The site on the RNA-binding protein KhpA asks a binder to handle charge and bare backbone together. A loop rich in lysine and glycine runs into a helix that presents a methionine and an arginine, so an antibody has to accommodate positive charges, find partners for exposed peptide groups and cover some hydrophobic surface.

Target: MPEDVKDLECFVDYVVRALVDYPDQVKVIYETRGQDESLIKIDCNKEDVGKIVGKKGKTIMAIRSLVSGAAGRMQKKVSVEVND

Starting antibody Fv: VH: QVQLVQSGAEVKKPGASVKVSCKASGYNFDRYNISWVRQAPGQGIEWMGWIKIKDGKTNYAQKVQGRVTMTTDRSTSTAYMDLRSLRSDDTAVYYCARQPVYDDKYYDPQDTMAVWGQGTTVTVSS VL: DVVMTQSPLSLPVTLGQPASISCRSSQSLLDKDGDIDLNWFQQRPGQSPRRLIYKVSYLDSGVPDRFSGSGSGTDFTLKISRVEAEDVGFYYCMQDLGGRITFGGGTKVEIK

Residues are numbered sequentially along each chain. All structures and changes in binding described here come from computation, with no laboratory measurement behind them. Each candidate is compared with the baseline, the best design up to that point.

## Candidate 1: heavy-chain Y107Q, light-chain Y58S and S61E

Heavy-chain Y107, in CDR-H3, packs on target K56 and makes a backbone hydrogen bond with G57. In CDR-L2, light-chain Y58 rests on target M61 and hydrogen-bonds to S65, while light-chain S61 grazes target R33, E37 and S79.

Predicted affinity decreases, and the starting design remains the baseline. Q107 keeps the backbone bond but loses the packing, and S58 hardly reaches M61. E61 forms a salt bridge with target R33 but sits near the like charge of E81. Lost packing and repulsion could both contribute.

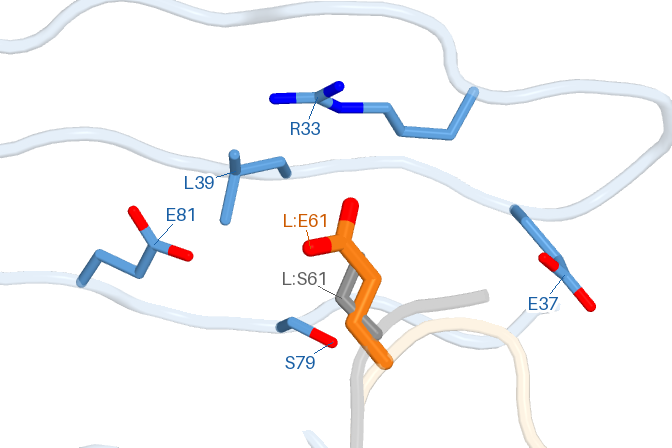
Light-chain S61E near target R33, E37 and E81, with the old side chain gray, the new one orange and target residues blue. Here and below, any dashes link polar atoms that lie close in one sampled model; the text goes by what most predictions agree on, which may be fewer bonds.

## Candidate 2: heavy-chain Y106W and D108M, light-chain S61R

In CDR-H3, Y106 packs on target V49 and G50, and D108 forms a salt bridge with target R64. Light-chain S61 makes only glancing contact.

The result is a large predicted loss, with no reliable bound arrangement to inspect. Methionine cannot replace the charge pairing with R64, but the other swaps may share the blame.

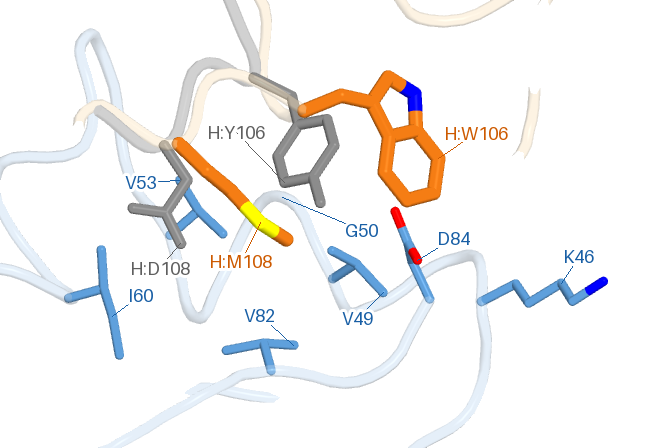
Heavy-chain Y106W and D108M with target V49, G50, V53 and I60.

## Candidate 3: heavy-chain N28K, R31L and D108N

In CDR-H1, N28 has no steady contact, while R31 packs against target D84 and pairs with its charge. D108 is the partner of target R64.

This set is predicted to be very harmful, and the antibody's placement becomes uncertain. Asparagine keeps roughly the shape of aspartate without the charge, which may matter, although the salt bridge to D84 is removed too.

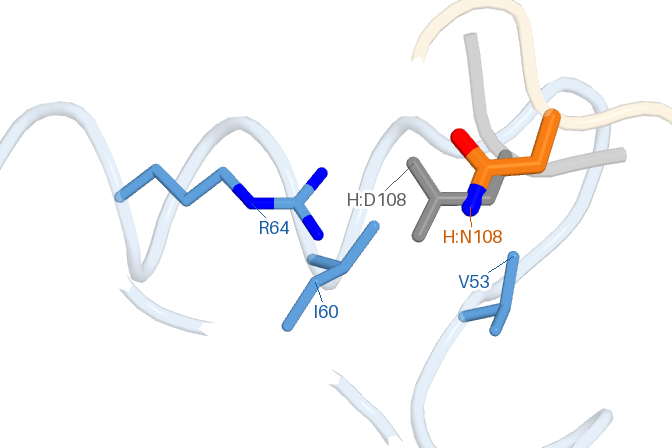
Heavy-chain D108N, laid onto the baseline pose, beside target V53, I60 and R64.

## Candidate 4: light-chain D35T

D35, in CDR-L1, only brushes target K58.

The swap brings a predicted gain and enters the baseline. T35 now packs on K58. The aspartate was making no salt bridge there, so threonine probably offers a better surface for the lysine's hydrocarbon stem at little electrostatic cost.

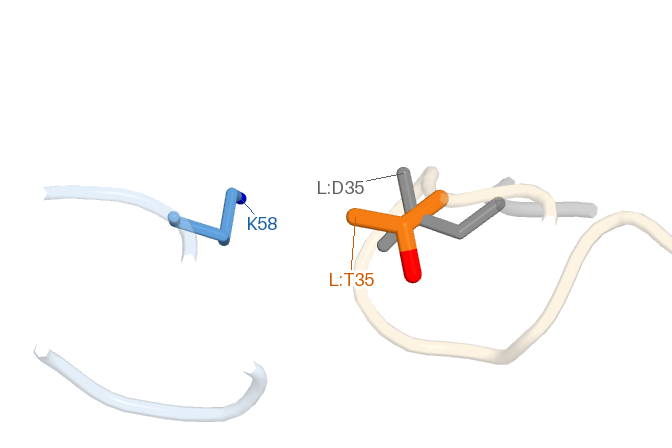
Light-chain D35T beside target K58.

## Candidate 5: heavy-chain D108E and P109Y, light-chain Y58L

Heavy-chain D108 pairs with target R64. Heavy-chain P109 and light-chain Y58 both lie on target M61, and Y58 also bonds to S65.

Predicted affinity decreases sharply, and no dependable pose emerges. Glutamate preserves the charge but is longer, and replacing proline adds bulk while freeing the backbone. Either could unsettle CDR-H3, and the leucine's effect cannot be separated from theirs.

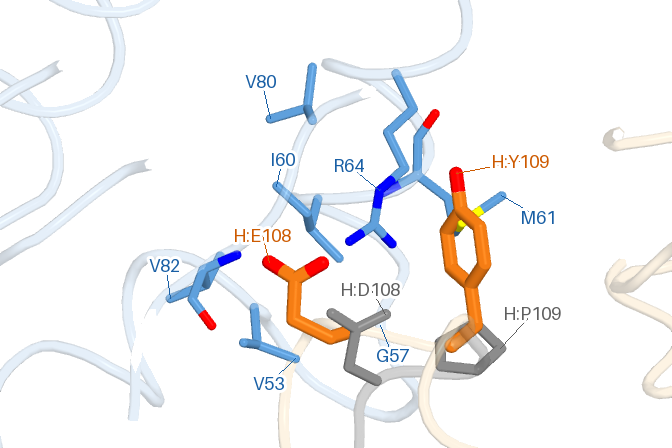
Heavy-chain D108E and P109Y, laid onto the baseline pose, near target I60, M61 and R64.

## Candidate 6: light-chain K55R

Light-chain K55, in CDR-L2, packs on target M61.

A large predicted gain makes this the new baseline. R55 hydrogen-bonds to the backbone of target K56, probably because its longer, branched end reaches a carbonyl more readily than lysine does.

The neighbors adjust as well. Heavy-chain K105 gains a backbone bond with target K56, and heavy-chain Y106 leaves target V49 for G54 and K55, while light-chain D33 loses a salt bridge with target K55.

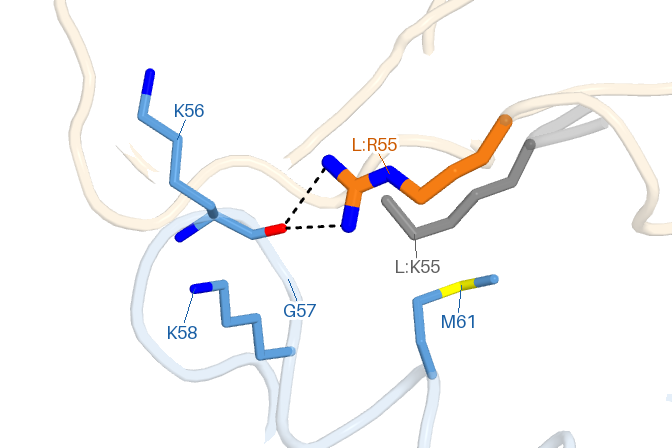
Light-chain K55R with target K56, G57, K58 and M61.

## Candidate 7: heavy-chain D108E, light-chain D31A and R55S

Heavy-chain D108 now packs on target V53 as well as pairing with R64. Light-chain D31 forms a salt bridge with target K56, whose backbone is bonded by light-chain R55.

The combination is predicted to be severely harmful, leaving no trustworthy pose. Alanine lacks the charge of D31 and serine the reach of R55, so the longer glutamate cannot be judged alone.

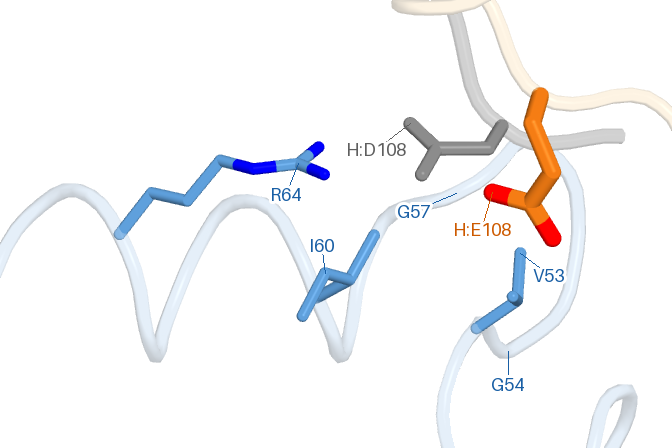
Heavy-chain D108E, laid onto the baseline pose, near target V53, I60 and R64.

## Candidate 8: heavy-chain Y107D and Q110L, light-chain Y58F

Heavy-chain Y107 contacts target K56 and G57. Heavy-chain Q110 packs on target R64 and hydrogen-bonds to it and to the V80 backbone. Light-chain Y58 contacts target M61 and S65.

Predicted affinity is essentially unchanged, so the baseline stays. D107 hardly touches the target, L110 packs on R64 and E81, and F58 covers M61, R64 and S65. Light-chain D33 switches its salt bridge from target K56 to K55. New packing may offset the lost contacts.

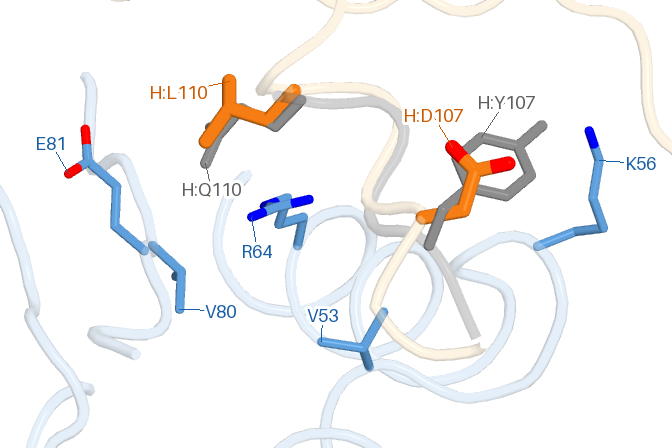
Heavy-chain Q110L and Y107D with target K56, R64, V80 and E81.

## Candidate 9: heavy-chain Y106H and D108G, light-chain D33T

Heavy-chain Y106 lies over target G50, G54 and K55, and D108 contacts target V53 and R64. Light-chain D33 packs and pairs with target K56 and bonds through its backbone to K58.

The predicted loss is large, and the complex cannot be placed with confidence. Every candidate altering D108 has ended this way, which suggests that both its charge and its length matter, though it has never been swapped alone.

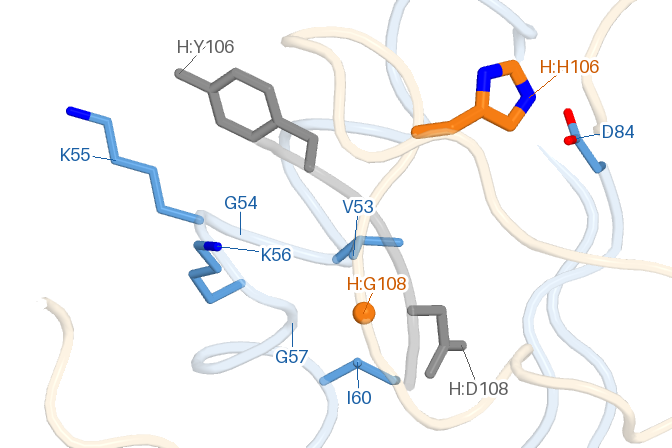
Heavy-chain Y106H and D108G, laid onto the baseline pose, near target V53, G54, K55 and K56.

## Candidate 10: light-chain Y58Q

Y58 packs on target M61 and hydrogen-bonds to S65.

The swap is predicted to be harmless but no improvement, and is not kept. Q58 still packs on M61, so the ring and the S65 bond appear dispensable. Elsewhere, light-chain backbone bonds to target K77 and E37 disappear, while salt bridges form with target K55 and K77.

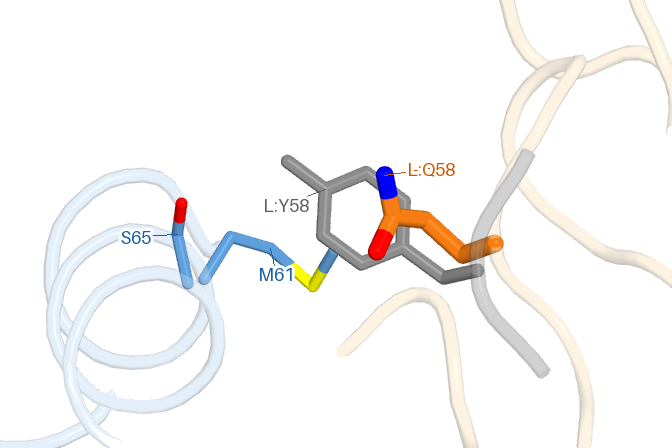
Light-chain Y58Q beside target M61 and S65.

## Candidate 11: heavy-chain R31P

In the current baseline, R31 only skims target D84.

There is no appreciable predicted change, and arginine stays. P31 makes no steady contact, and neighboring heavy-chain Y32 also lets go of D84, suggesting that this edge contributes little.

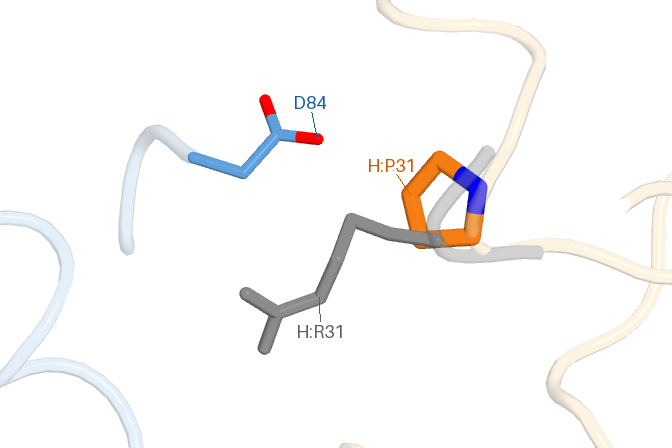
Heavy-chain R31P near target D84.

## Candidate 12: heavy-chain K52R and T112I, light-chain Y54F

Neither heavy-chain K52, in CDR-H2, nor T112, in CDR-H3, steadily touches the target. Light-chain Y54, a framework residue, packs on target M61.

Together the swaps are predicted to be helpful, and all three join the baseline. R52 and I112 still have no steady contact, and F54 remains on M61. Light-chain D33 gains a salt bridge with target K55, and light-chain Y58 trades its bond to target S65 for packing on R64. Phenylalanine may suit the methionine, or the heavy-chain swaps may steady the loops, but the contacts do not settle it.

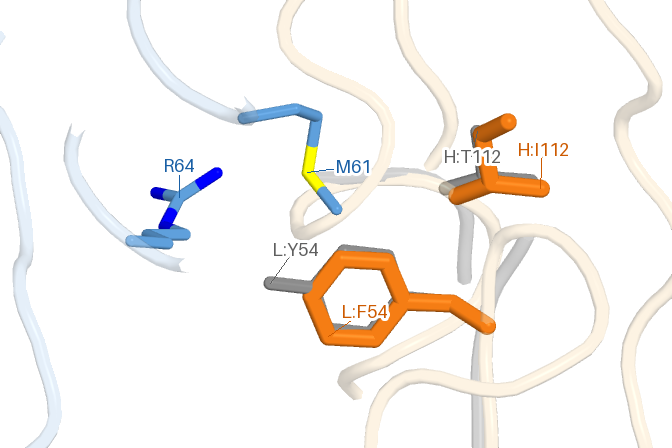
Light-chain Y54F and heavy-chain T112I with target M61 and R64.

## Candidate 13: heavy-chain R31I

In this baseline, R31 again packs on target D84 and forms a salt bridge with it.

Predicted affinity holds level, and the swap is set aside. I31 scarcely touches D84, so the salt bridge seems to be worth little.

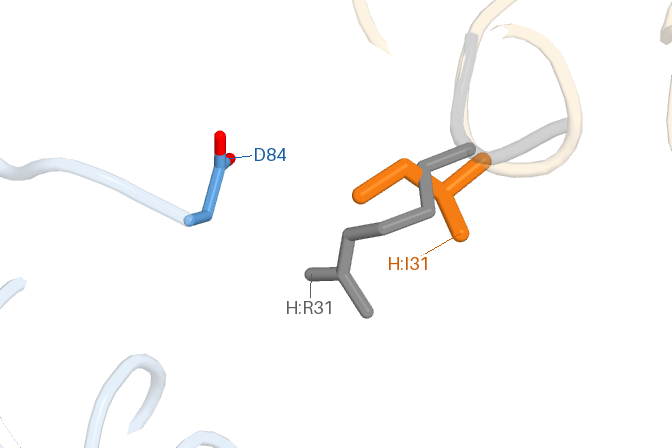
Heavy-chain R31I near target D84.

## Candidate 14: heavy-chain Y106W, light-chain D33F and D60S

Heavy-chain Y106 covers target G50, G54 and K55. Light-chain D33 pairs with target K55 and K56, and light-chain D60 makes a backbone hydrogen bond with target K77.

This is a predicted loss, and the baseline stands. W106 covers the same residues as tyrosine. F33 packs on both lysines and keeps the backbone bond to target K58 but cannot form salt bridges, and S60 loses touch with K77. Those missing polar contacts are plausible causes, though neither swap is isolated.

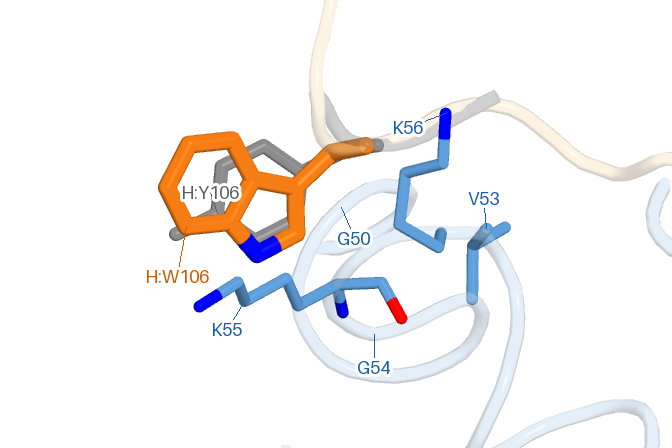
Heavy-chain Y106W against target G50, G54 and K55.

## Candidate 15: light-chain Y58A

Y58 now packs on target M61 and R64.

Truncating it is predicted to be neutral, and tyrosine is retained. A58 hardly reaches M61, so even the packing seems optional, perhaps because other residues already cover the methionine.

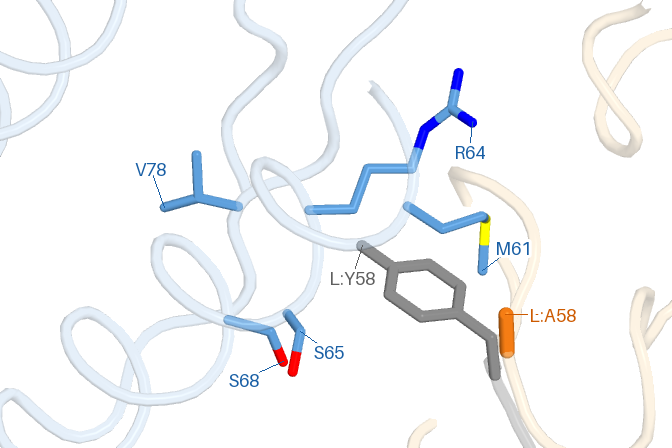
Light-chain Y58A near target M61, R64 and S65.

## Candidate 16: heavy-chain R31N

R31 lies against target D84, pairing with its charge.

Predicted affinity barely moves, leaving the baseline in place. N31 has no steady contact. As with proline and isoleucine, giving up D84 costs little, possibly because this chain-end residue is exposed to water.

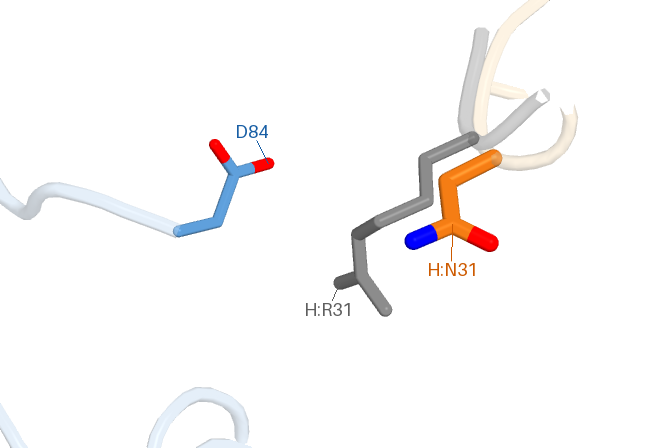
Heavy-chain R31N near target D84.

## Candidate 17: light-chain L59R

L59, in CDR-L2, grazes target K77.

The swap is predicted to be harmless, without benefit, and is not adopted. R59 puts a positive charge near K77, but both side chains are flexible and can probably avoid serious repulsion.

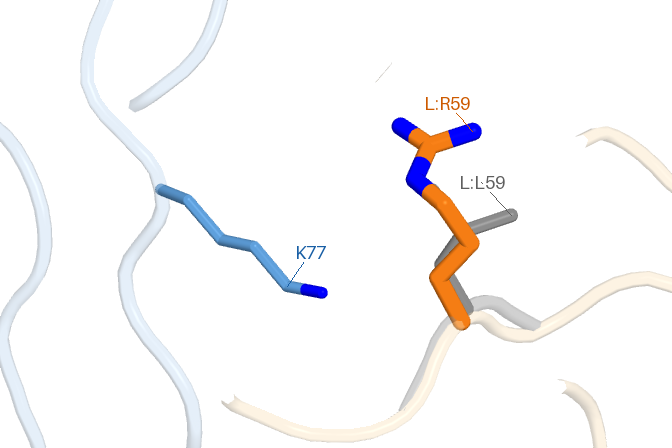
Light-chain L59R beside target K77.

## What the target wants

The best design is candidate 12, which carries heavy-chain K52R and T112I with light-chain D35T, Y54F and K55R. It shows a large predicted gain over the start and a confidently modelled interface.

Final design: VH: QVQLVQSGAEVKKPGASVKVSCKASGYNFDRYNISWVRQAPGQGIEWMGWIRIKDGKTNYAQKVQGRVTMTTDRSTSTAYMDLRSLRSDDTAVYYCARQPVYDDKYYDPQDIMAVWGQGTTVTVSS VL: DVVMTQSPLSLPVTLGQPASISCRSSQSLLDKDGTIDLNWFQQRPGQSPRRLIFRVSYLDSGVPDRFSGSGSGTDFTLKISRVEAEDVGFYYCMQDLGGRITFGGGTKVEIK

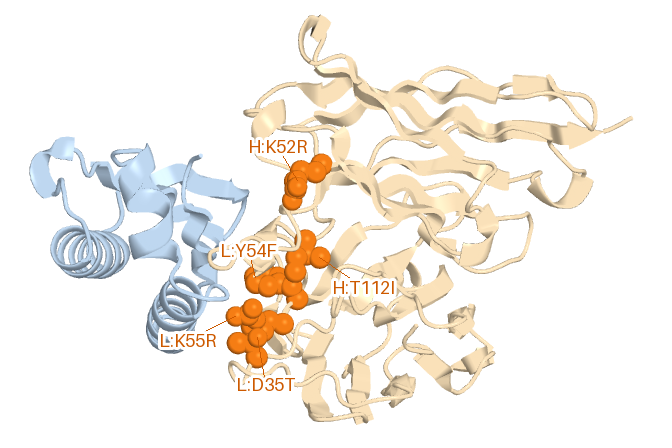
The final complex, with the target pale blue, the antibody pale orange and side chains that differ from the start as orange spheres.

The predictions favor a close grip on the target's G54 to K58 stretch. The clearest evidence is for arginine at light-chain 55, bonding to the target backbone, and threonine at light-chain 35, packing on K58. Light-chain aspartates 31 and 33 meet the loop's lysines, while heavy-chain 105 to 107 supply backbone bonds and aromatic packing.

On the helix, the favored design keeps the short, acidic heavy-chain D108 against target R64 and surrounds target M61 with heavy-chain P109 and light-chain F54 and R55. The case for these aspartates, the proline and the phenylalanine rests on combined swaps.

The predictions argue against replacing D108, even with glutamate, and against stripping the acids from light-chain 31 and 33. Heavy-chain 31 and light-chain 58 tolerate varied single swaps, and light-chain 59 accepts arginine, but none of those changes offers a predicted gain.